Antibody Fv designs against a Synechococcaceae hydrogenase maturation protease

A loop histidine marked the site on the target, a hydrogenase maturation protease from Synechococcaceae. Near it lay a phenylalanine from the same loop and a helical surface that combined hydrophobic side chains with a glutamate. The binder was an antibody Fv of 221 residues. All structures and binding effects described here were computed, and none was measured.

Target sequence: MTAVVIGFGNRLRRDDGAGQRLAEWLARRRRPGLVVRACHQLTPELVALLPAASRVLFIDASLALARPQLQPLLATPPSAAEPFSHALTPQQLLALAEQLLGAKPAAWQLLIPAHHLQLGEGLSPATAAACRAAWPLLRHWLKGDA

Starting Fv: VH: QVQLTESGPGLVAPSQSLSITCTVSGFSLSSYEVHWVRQPPGKGLEWLVVIEPDGDTYYNSALKSRLSISKDNSKSQVFLKMNSLQTDDTAMYYCARDYTLTYWGQGTTLTVSS VL: DIELTQSPATLSVTPGDSVSLSCRASQSVVVTLHWYQQKSHESPRLLIKYIKLRESGIPSRFSGSGSGTDFTLSINSVETEDFGMYFCQQSLGGTGTFGGGTKLEIK

This is the structural model for those sequences.
Amino acid sequence: MTAVVIGFGNRLRRDDGAGQRLAEWLARRRRPGLVVRACHQLTPELVALLPAASRVLFIDASLALARPQLQPLLATPPSAAEPFSHALTPQQLLALAEQLLGAKPAAWQLLIPAHHLQLGEGLSPATAAACRAAWPLLRHWLKGDA
Amino acid sequence: QVQLTESGPGLVAPSQSLSITCTVSGFSLSSYEVHWVRQPPGKGLEWLVVIEPDGDTYYNSALKSRLSISKDNSKSQVFLKMNSLQTDDTAMYYCARDYTLTYWGQGTTLTVSS
Amino acid sequence: DIELTQSPATLSVTPGDSVSLSCRASQSVVVTLHWYQQKSHESPRLLIKYIKLRESGIPSRFSGSGSGTDFTLSINSVETEDFGMYFCQQSLGGTGTFGGGTKLEIK
Repeated sequence: MTAVVIGFGNRLRRDDGAGQRLAEWLARRRRPGLVVRACHQLTPELVALLPAASRVLFIDASLALARPQLQPLLATPPSAAEPFSHALTPQQLLALAEQLLGAKPAAWQLLIPAHHLQLGEGLSPATAAACRAAWPLLRHWLKGDA
Repeated sequence: QVQLTESGPGLVAPSQSLSITCTVSGFSLSSYEVHWVRQPPGKGLEWLVVIEPDGDTYYNSALKSRLSISKDNSKSQVFLKMNSLQTDDTAMYYCARDYTLTYWGQGTTLTVSS
Repeated sequence: DIELTQSPATLSVTPGDSVSLSCRASQSVVVTLHWYQQKSHESPRLLIKYIKLRESGIPSRFSGSGSGTDFTLSINSVETEDFGMYFCQQSLGGTGTFGGGTKLEIK
């Protein structure tokens, strides 16, 4: 079973880098059957990872949360007013992968509370704590019912 | 309604510098990138540069030393500047939006001639 | 930089013929290959995005196919309004390289 984890966000805007940080942590564990990507933003070429995947997890920062959340995702096609762009949402990337490649992995997102998004590197203490609290959710997702 | 409109000087002498403006409406430059593309008379399309919502820029490597792009979000304007103009810079200059180049302006002609 | 090579340079046909236009990339563009039509004295018009997705309002006689480095635009039963220039373009990684174009002209 092949699983894909994509952590994304802007590392130069403090807590917006949380998704990448968790993805890097996970990548160092070198788990068999897991593909991990840490990237600044989601671009259309990432669809190439999805045909071989049974499951995909997107890790992202979110301002509107008190606690880390793991939740399912569905594809959301772009409208005529909001066409595909260079930077995609997870739902748009899923829609593009389905339309172009027929790929329909079971998709989830892991949202990390963000508190500080000003220019700068490094997570705030609150978001760093949220990343640690998110690790059990990530581990649960990794165990899924293969 | 998405619109892009190019304006420029029309005729410029060789070795001079150029500024062409793309004025946009129907969308915000803080949300969408803008591309510049040119087309010499009777020839194909040449992509020049893009400026992203956050101000990051990517240039055609062959022309990078002579080009710069900037914008003013509050005026809905994108500016293309080109130095050291030569006669082979004579072309129609377009601005466009989306990486799929969905929306195009009608273009402005630049002629470089002494 | 990624180069796109279009062939043939010119294609002379009679209305009603079916044609295929080729675009080859010097390295894989994954899925980020798009097709444009340009008629005389007009701005380019997006036909096909991401290899095979027709833009809204484009007739079904236009279709795209291919993968990786080899791409084809097909026109089933050419109409008189279809004569003009056709360009492919790639946008991998935020860049925007065009092919040299194919002129579709009346025989």

Binder residues carry the prefix H: (heavy chain) or L: (light chain), and target residues carry none. Numbering is sequential along each chain and follows no antibody scheme.

In the starting model, H:Tyr99 lay against His86, and H:Tyr32 formed a hydrogen bond to the Ala81 backbone. The light chain covered Pro44, Glu45, Val47, Phe84, Leu96, Gln99 and Leu100. A script chose the replacements, and each design was compared with the parent sequence, meaning the best one found up to that point.

Design 1. L:T32E replaced a CDR-L1 threonine that lightly touched Pro44 and Glu45. The modelled interaction became much weaker, and the replacement was dropped. No reliable pose emerged, so new contacts could not be assigned. A longer, negatively charged side chain beside Glu45 would probably be repelled, and it could also have crowded Pro44.

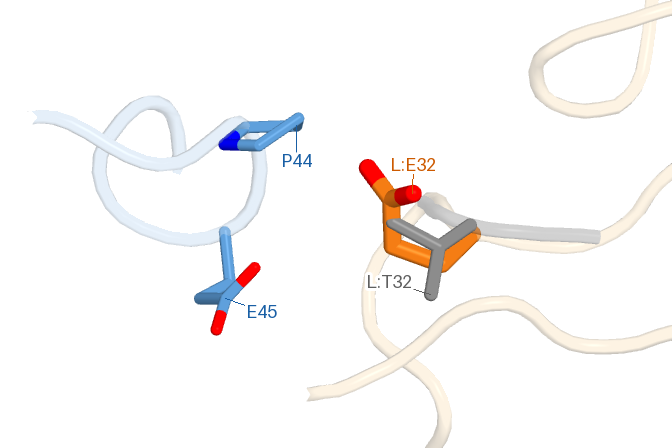
L:T32E near Pro44 and Glu45, overlaid on the parent pose, with the old side chain in gray, the new one in orange and target residues in blue. Each close-up shows one of several predicted models, with close polar atoms joined by dashes; the text counts only contacts that most of the models share.

Design 2. H:D98S/L:V30Y changed a CDR-H3 aspartate that grazed Pro83 and a CDR-L1 valine that rested against Glu45. The pair was predicted to impair binding severely and was not kept. The Fv could not be placed with confidence. Tyrosine may have been too large for the space beside Glu45, although removing the aspartate could also have disturbed the heavy-chain loop.

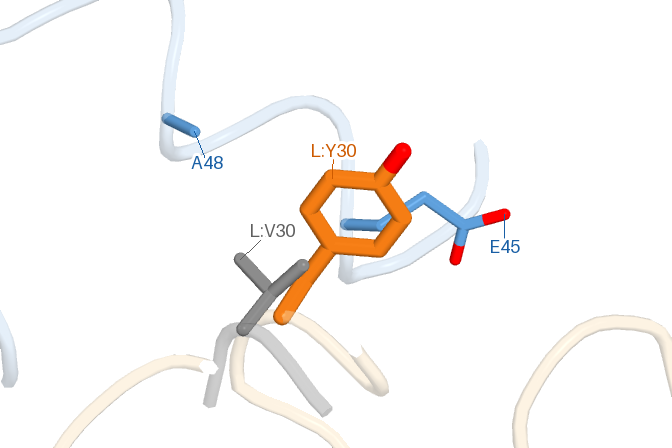
L:V30Y with target residues Glu45 and Ala48.

Design 3. H:Y99A/L:K52L altered residues on both sides of the site. H:Tyr99 had lain against His86, while L:Lys52 in CDR-L2 had contacted Leu100 and hydrogen-bonded to its backbone. The modelled interaction was far weaker, with no dependable pose, and the parent sequence stayed. Leucine cannot donate a side-chain hydrogen bond, and alanine offers little surface to a histidine ring, but the two effects were not separated.

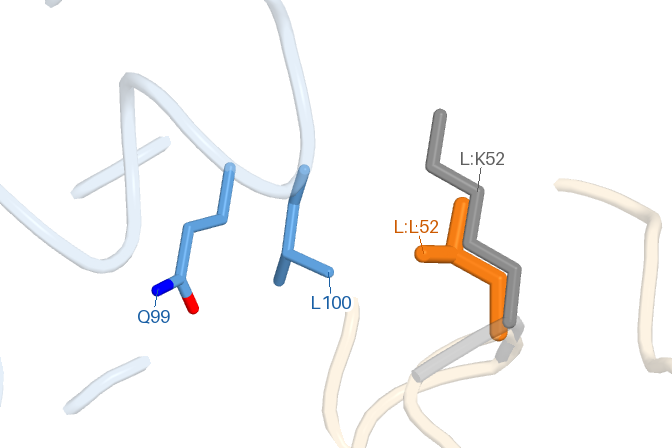
L:K52L with target residues Gln99 and Leu100.

Design 4. In H:D98N/L:Y50N, asparagine replaced both the aspartate at the edge of Pro83 and the CDR-L2 tyrosine nestled among Pro44, Phe84, Leu96 and Leu100. Predicted binding fell sharply, and the design was set aside. Its pose was uncertain. A small polar amide would be a poor substitute for an aromatic ring in such a hydrophobic patch, which is a plausible cause, though the heavy-chain replacement may have contributed.

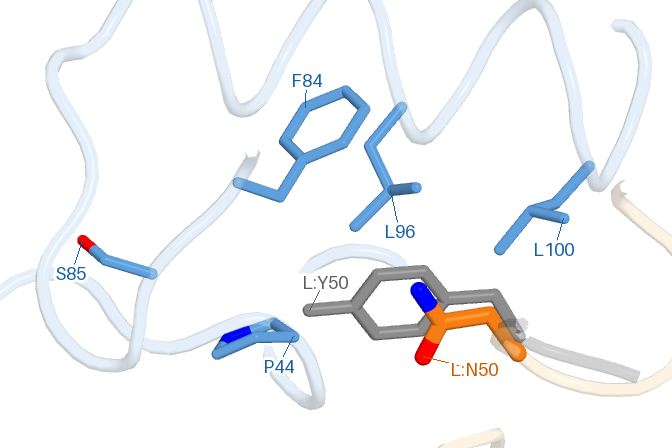
L:Y50N overlaid on the parent pose, with Pro44, Phe84, Ser85, Leu96 and Leu100.

Design 5. L:K52S/L:L53Y replaced the lysine bonded to the Leu100 backbone and the adjacent leucine, which lay against Gln99 and Leu100. Together they were predicted to impair binding greatly, and neither was retained. The model gave no trustworthy arrangement of the complex. Serine was probably too short to reach the backbone as lysine had, and tyrosine may have fitted the helix surface less well than leucine.

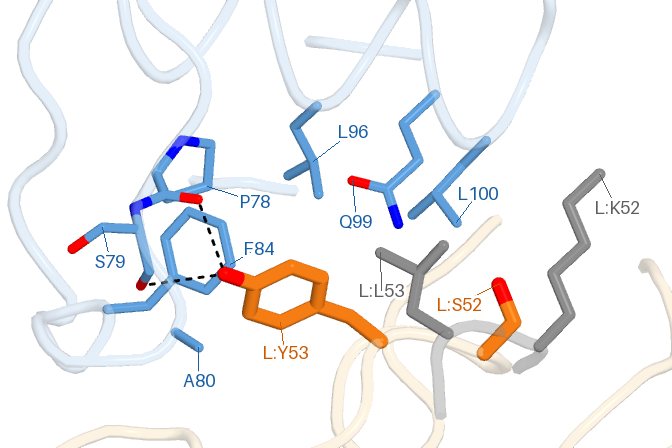
L:K52S/L:L53Y with nearby target residues, including Phe84, Leu96, Gln99 and Leu100.

Design 6. L:V30H changed only the valine resting on Glu45. A much weaker modelled interaction followed, leaving the parent sequence in place. No convincing pose was found. Because this replacement stood alone, it showed that position 30 was sensitive in its own right. As with the tyrosine of design 2, a ring may have been too bulky for a spot that suited a compact, branched side chain.

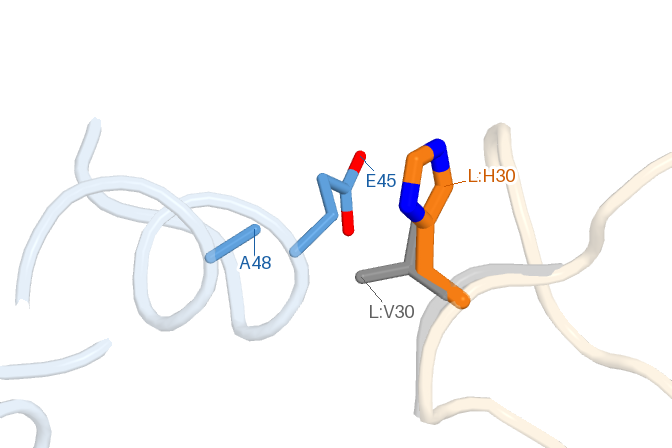
L:V30H overlaid on the parent pose, with Glu45 and Ala48.

Design 7. L:V30K/L:G93T put lysine in place of the same valine and threonine in place of a CDR-L3 glycine that brushed Glu45 and His86. The combination was predicted to impair binding heavily and was discarded. The pose was again unresolved. Lysine could in principle have paired with Glu45, but any such attraction was evidently insufficient. Its length may have been a poor fit, or the branched threonine may have strained CDR-L3.

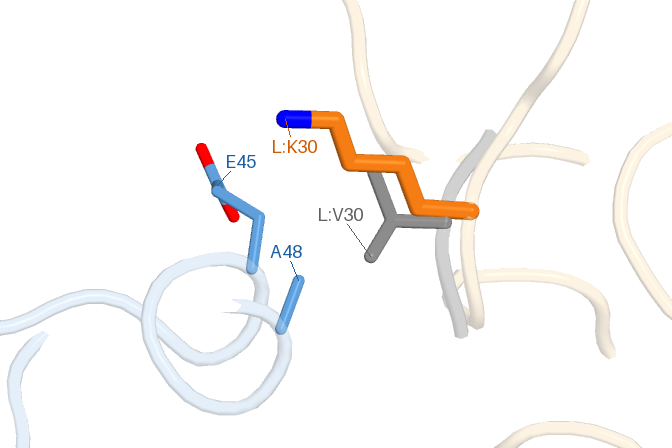
L:V30K overlaid on the parent pose, with Glu45 and Ala48.

Design 8. H:Y103W enlarged an aromatic residue at the end of CDR-H3 that had only marginal contact with Ala80. The modelled interaction was essentially unchanged, so the parent sequence was retained. Tryptophan made no persistent contact with the target. The position probably lay too far toward the rim for a larger ring to matter.

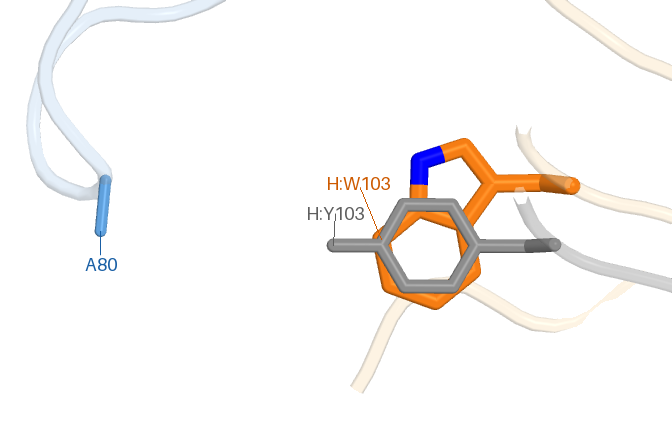
H:Y103W with target residue Ala80.

Design 9. L:Y50F removed the hydroxyl from the ring seated among Pro44, Phe84, Leu96 and Leu100. The modelled interaction became stronger, and this design became the parent sequence. Phenylalanine kept the same partners, while H:Tyr99 gained contacts with Pro44 and Ser85. Burying a hydroxyl without a hydrogen-bond partner is costly, so the patch probably favored a ring that filled it without that polar group.

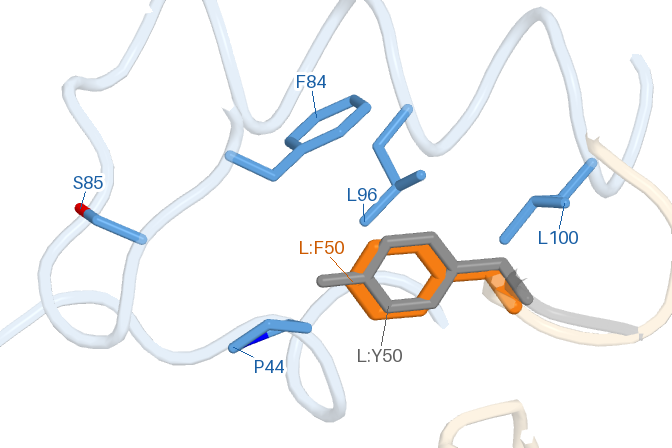
L:Y50F with Pro44, Phe84, Ser85, Leu96 and Leu100.

Design 10. H:E52L/H:Y99G replaced a CDR-H2 glutamate that contacted and hydrogen-bonded to His86, along with the tyrosine now spanning Pro44, Ser85 and His86. Predicted binding stayed about level, and the pair was not adopted. H:Leu52 still lay against His86 but lacked the hydrogen bond, and H:Gly99 only skimmed Phe84, Ser85 and His86. The backbone of L:Gly94 formed a new hydrogen bond to His86, which may have offset the losses. In this combination, neither original side chain was indispensable.

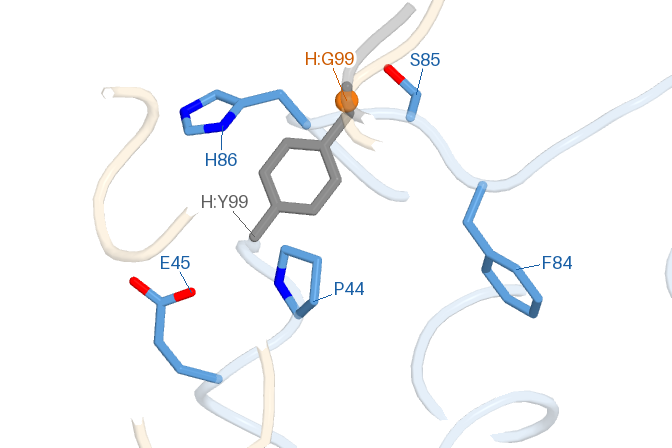
H:Y99G with Pro44, Glu45, Phe84, Ser85 and His86.

Design 11. L:F50Y/L:L92Y restored the hydroxyl in the hydrophobic patch and exchanged a CDR-L3 leucine lying against Glu45 for tyrosine. The modelled interaction weakened drastically, and the parent sequence stood. No pose could be assigned with confidence. Design 9 suggested that the hydroxyl at position 50 accounted for some of the loss, and a large ring at position 92 may have added crowding near Glu45.

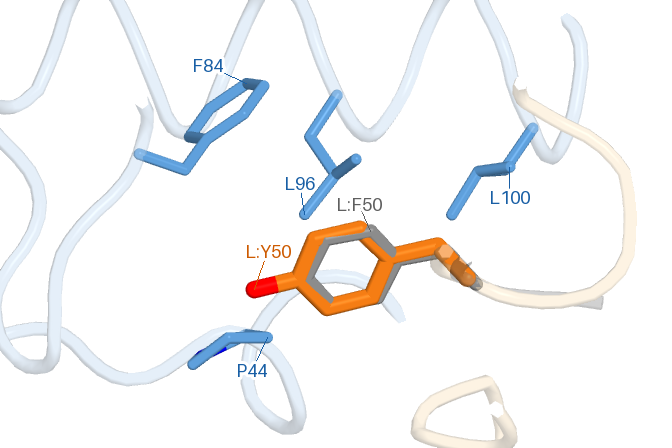
L:F50Y with Pro44, Phe84, Leu96 and Leu100.

Design 12. H:Y32G/L:L92H removed a CDR-H1 tyrosine, by then only loosely touching Ala81, and replaced the leucine on Glu45 with histidine. The pair was predicted to improve binding, and both replacements were carried forward. L:His92 stayed against Glu45 and added a hydrogen bond to it, while H:Gly32 lightly touched Pro83. Elsewhere, H:Glu33 gained contact with Ser85, and H:Arg97 met Pro83 and hydrogen-bonded to the Ala80 backbone. Histidine plausibly suited the carboxylate better than leucine did, and losing the tyrosine may have let the target loop settle closer. Neither replacement could be credited alone.

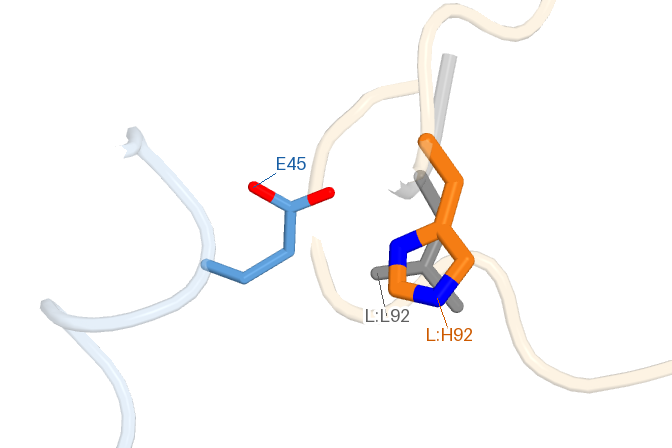
L:L92H with target residue Glu45.

Design 13. L:F50Y/L:G94N combined tyrosine in the hydrophobic patch with asparagine in place of a CDR-L3 glycine at the fringe of His86. Predicted binding was much poorer, and the design was rejected. Both new residues kept the contacts of their predecessors. However, H:Glu33 lost Ser85, and H:Tyr99 lost both its packing against Phe84 and a backbone-to-backbone hydrogen bond with it. The hydroxyl, the loss of glycine flexibility, or both may have shifted the heavy chain on the target loop.

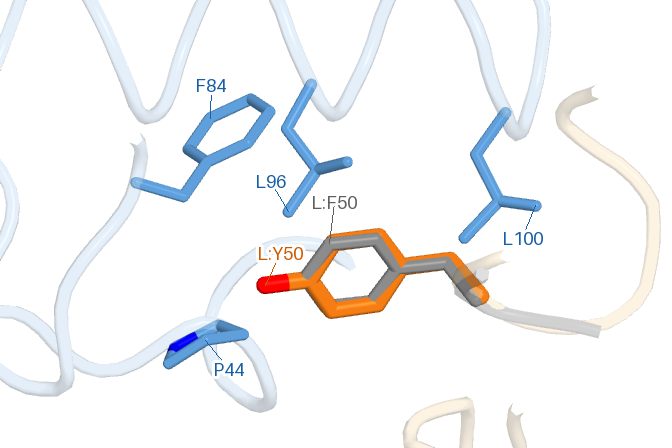
L:F50Y in design 13, with Pro44, Phe84, Leu96 and Leu100.

Design 14. H:V50A/L:F50V shortened a CDR-H2 valine that lay against His86 and the phenylalanine covering Pro44, Phe84, Leu96 and Leu100. These replacements were predicted to impair binding by a wide margin and were not kept. H:Ala50 had no lasting target contact, and L:Val50 reached only Phe84. H:Asp98 and H:Thr100 gained contacts with Phe84, but these did not make up the deficit. Both smaller side chains probably left gaps, and hydrophobicity alone seemed insufficient to cover the patch.

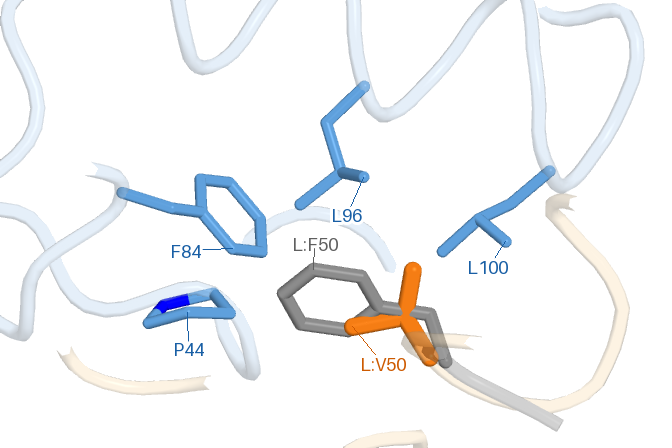
L:F50V with Pro44, Phe84, Leu96 and Leu100.

Design 15. L:G94P placed proline at the glycine that just reached His86. The modelled interaction became weaker, though less dramatically than in the preceding design, and glycine was retained. Proline touched His86 just as lightly, so the contacts did not explain the loss. CDR-L3 may have needed a backbone conformation available to glycine, which would also be consistent with the asparagine result in design 13.

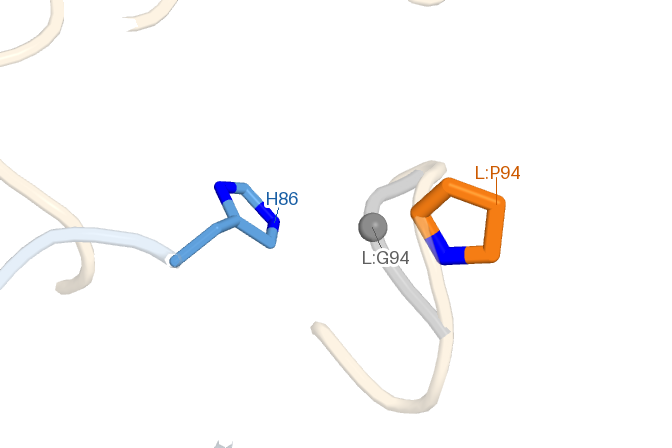
L:G94P with target residue His86.

Design 16. H:E52G/L:G93H removed the glutamate that contacted and hydrogen-bonded to His86, and added a side chain to the glycine whose backbone now bonded to Glu45. The result was a stronger modelled interaction, and this design became the parent sequence. H:Gly52 made no stable target contact, L:His93 preserved the backbone hydrogen bond, and H:Asp98 lost its packing against Pro83. These contacts did not account for the gain. Removing an acidic group close to H:Glu33 may have relieved repulsion, or histidine may have steadied CDR-L3, but neither replacement was tested alone.

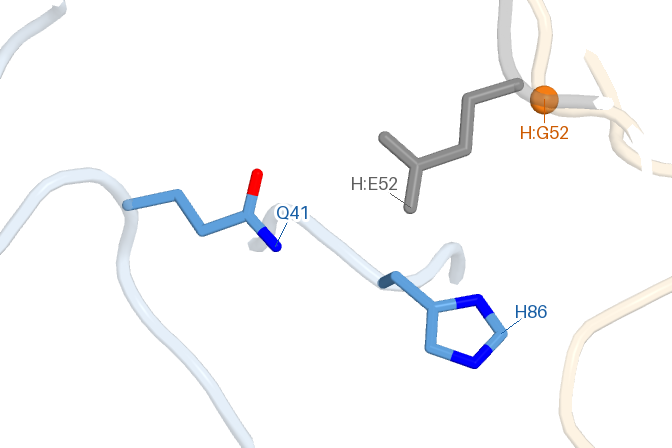
H:E52G with target residues Gln41 and His86.

Design 17. H:E33Y/H:D98Y introduced tyrosines into CDR-H1 and CDR-H3. H:Glu33 had lain against Ser85 and His86 and hydrogen-bonded to both the backbone and side chain of His86, whereas H:Asp98 had only grazed Pro83 and Phe84. The pair was predicted to impair binding markedly and was dropped. H:Tyr33 touched His86 without those hydrogen bonds, and H:Tyr98 settled on Pro83. H:Val50 lost His86, and H:Arg97 lost both Ala80 and Pro83. The bulky rings probably disrupted a polar network that their own packing could not replace.

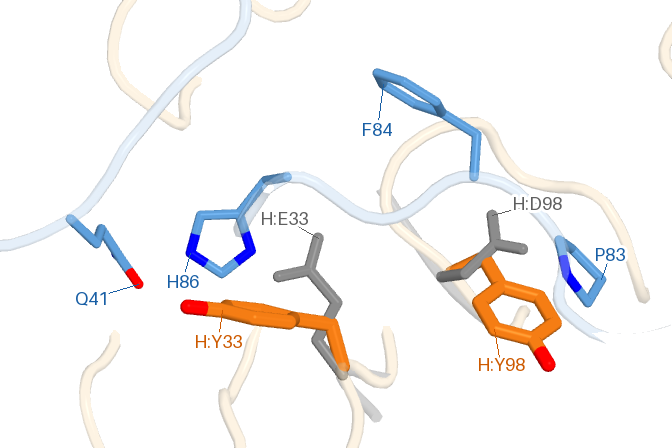
H:E33Y/H:D98Y with Gln41, Pro83, Phe84 and His86, the parent binder being overlaid on the new pose.

Design 16 was the best overall. It carried H:Y32G/H:E52G/L:Y50F/L:L92H/L:G93H, had a confidently modelled interface, and was predicted to bind far more strongly than the starting Fv.

Final Fv: VH: QVQLTESGPGLVAPSQSLSITCTVSGFSLSSGEVHWVRQPPGKGLEWLVVIGPDGDTYYNSALKSRLSISKDNSKSQVFLKMNSLQTDDTAMYYCARDYTLTYWGQGTTLTVSS VL: DIELTQSPATLSVTPGDSVSLSCRASQSVVVTLHWYQQKSHESPRLLIKFIKLRESGIPSRFSGSGSGTDFTLSINSVETEDFGMYFCQQSHHGTGTFGGGTKLEIK

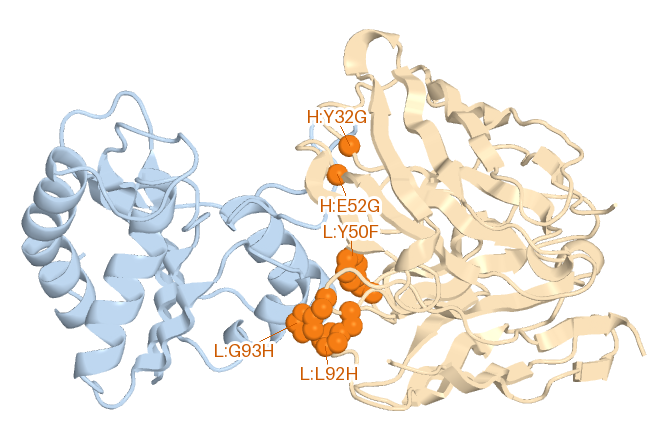
The final complex, with the target in pale blue, the binder in pale orange and side chains that differ from the start as orange spheres.

For this target, the predictions favored an aromatic ring without a hydroxyl at L:Phe50, covering Pro44, Phe84, Leu96 and Leu100. Around it, L:Val31 and L:Leu53 supplied aliphatic packing against the helices, and L:Lys52 reached the Leu100 backbone. At Glu45, the favored arrangement combined compact side chains at L:Val30 and L:Thr32 with hydrogen bonds from L:His92 and the backbone of L:His93.

On the target loop, the preferred model held His86 through hydrogen bonds from H:Glu33 and packing from H:Val50, H:Tyr58 and H:Tyr99, although the last could be lost in one combination. H:Tyr58 also bonded to Gln41, and H:Arg97 to the Ala80 backbone. Glycine sufficed at heavy-chain positions 32 and 52.

The clearest features to avoid, each supported by a single replacement, were an acid at L:32, histidine at L:30, a hydroxyl on the ring at L:50 and proline at L:94. Paired replacements also argued, less directly, against other large residues at L:30, small ones at L:50, loss of L:Lys52, and tyrosines at H:33 and H:98.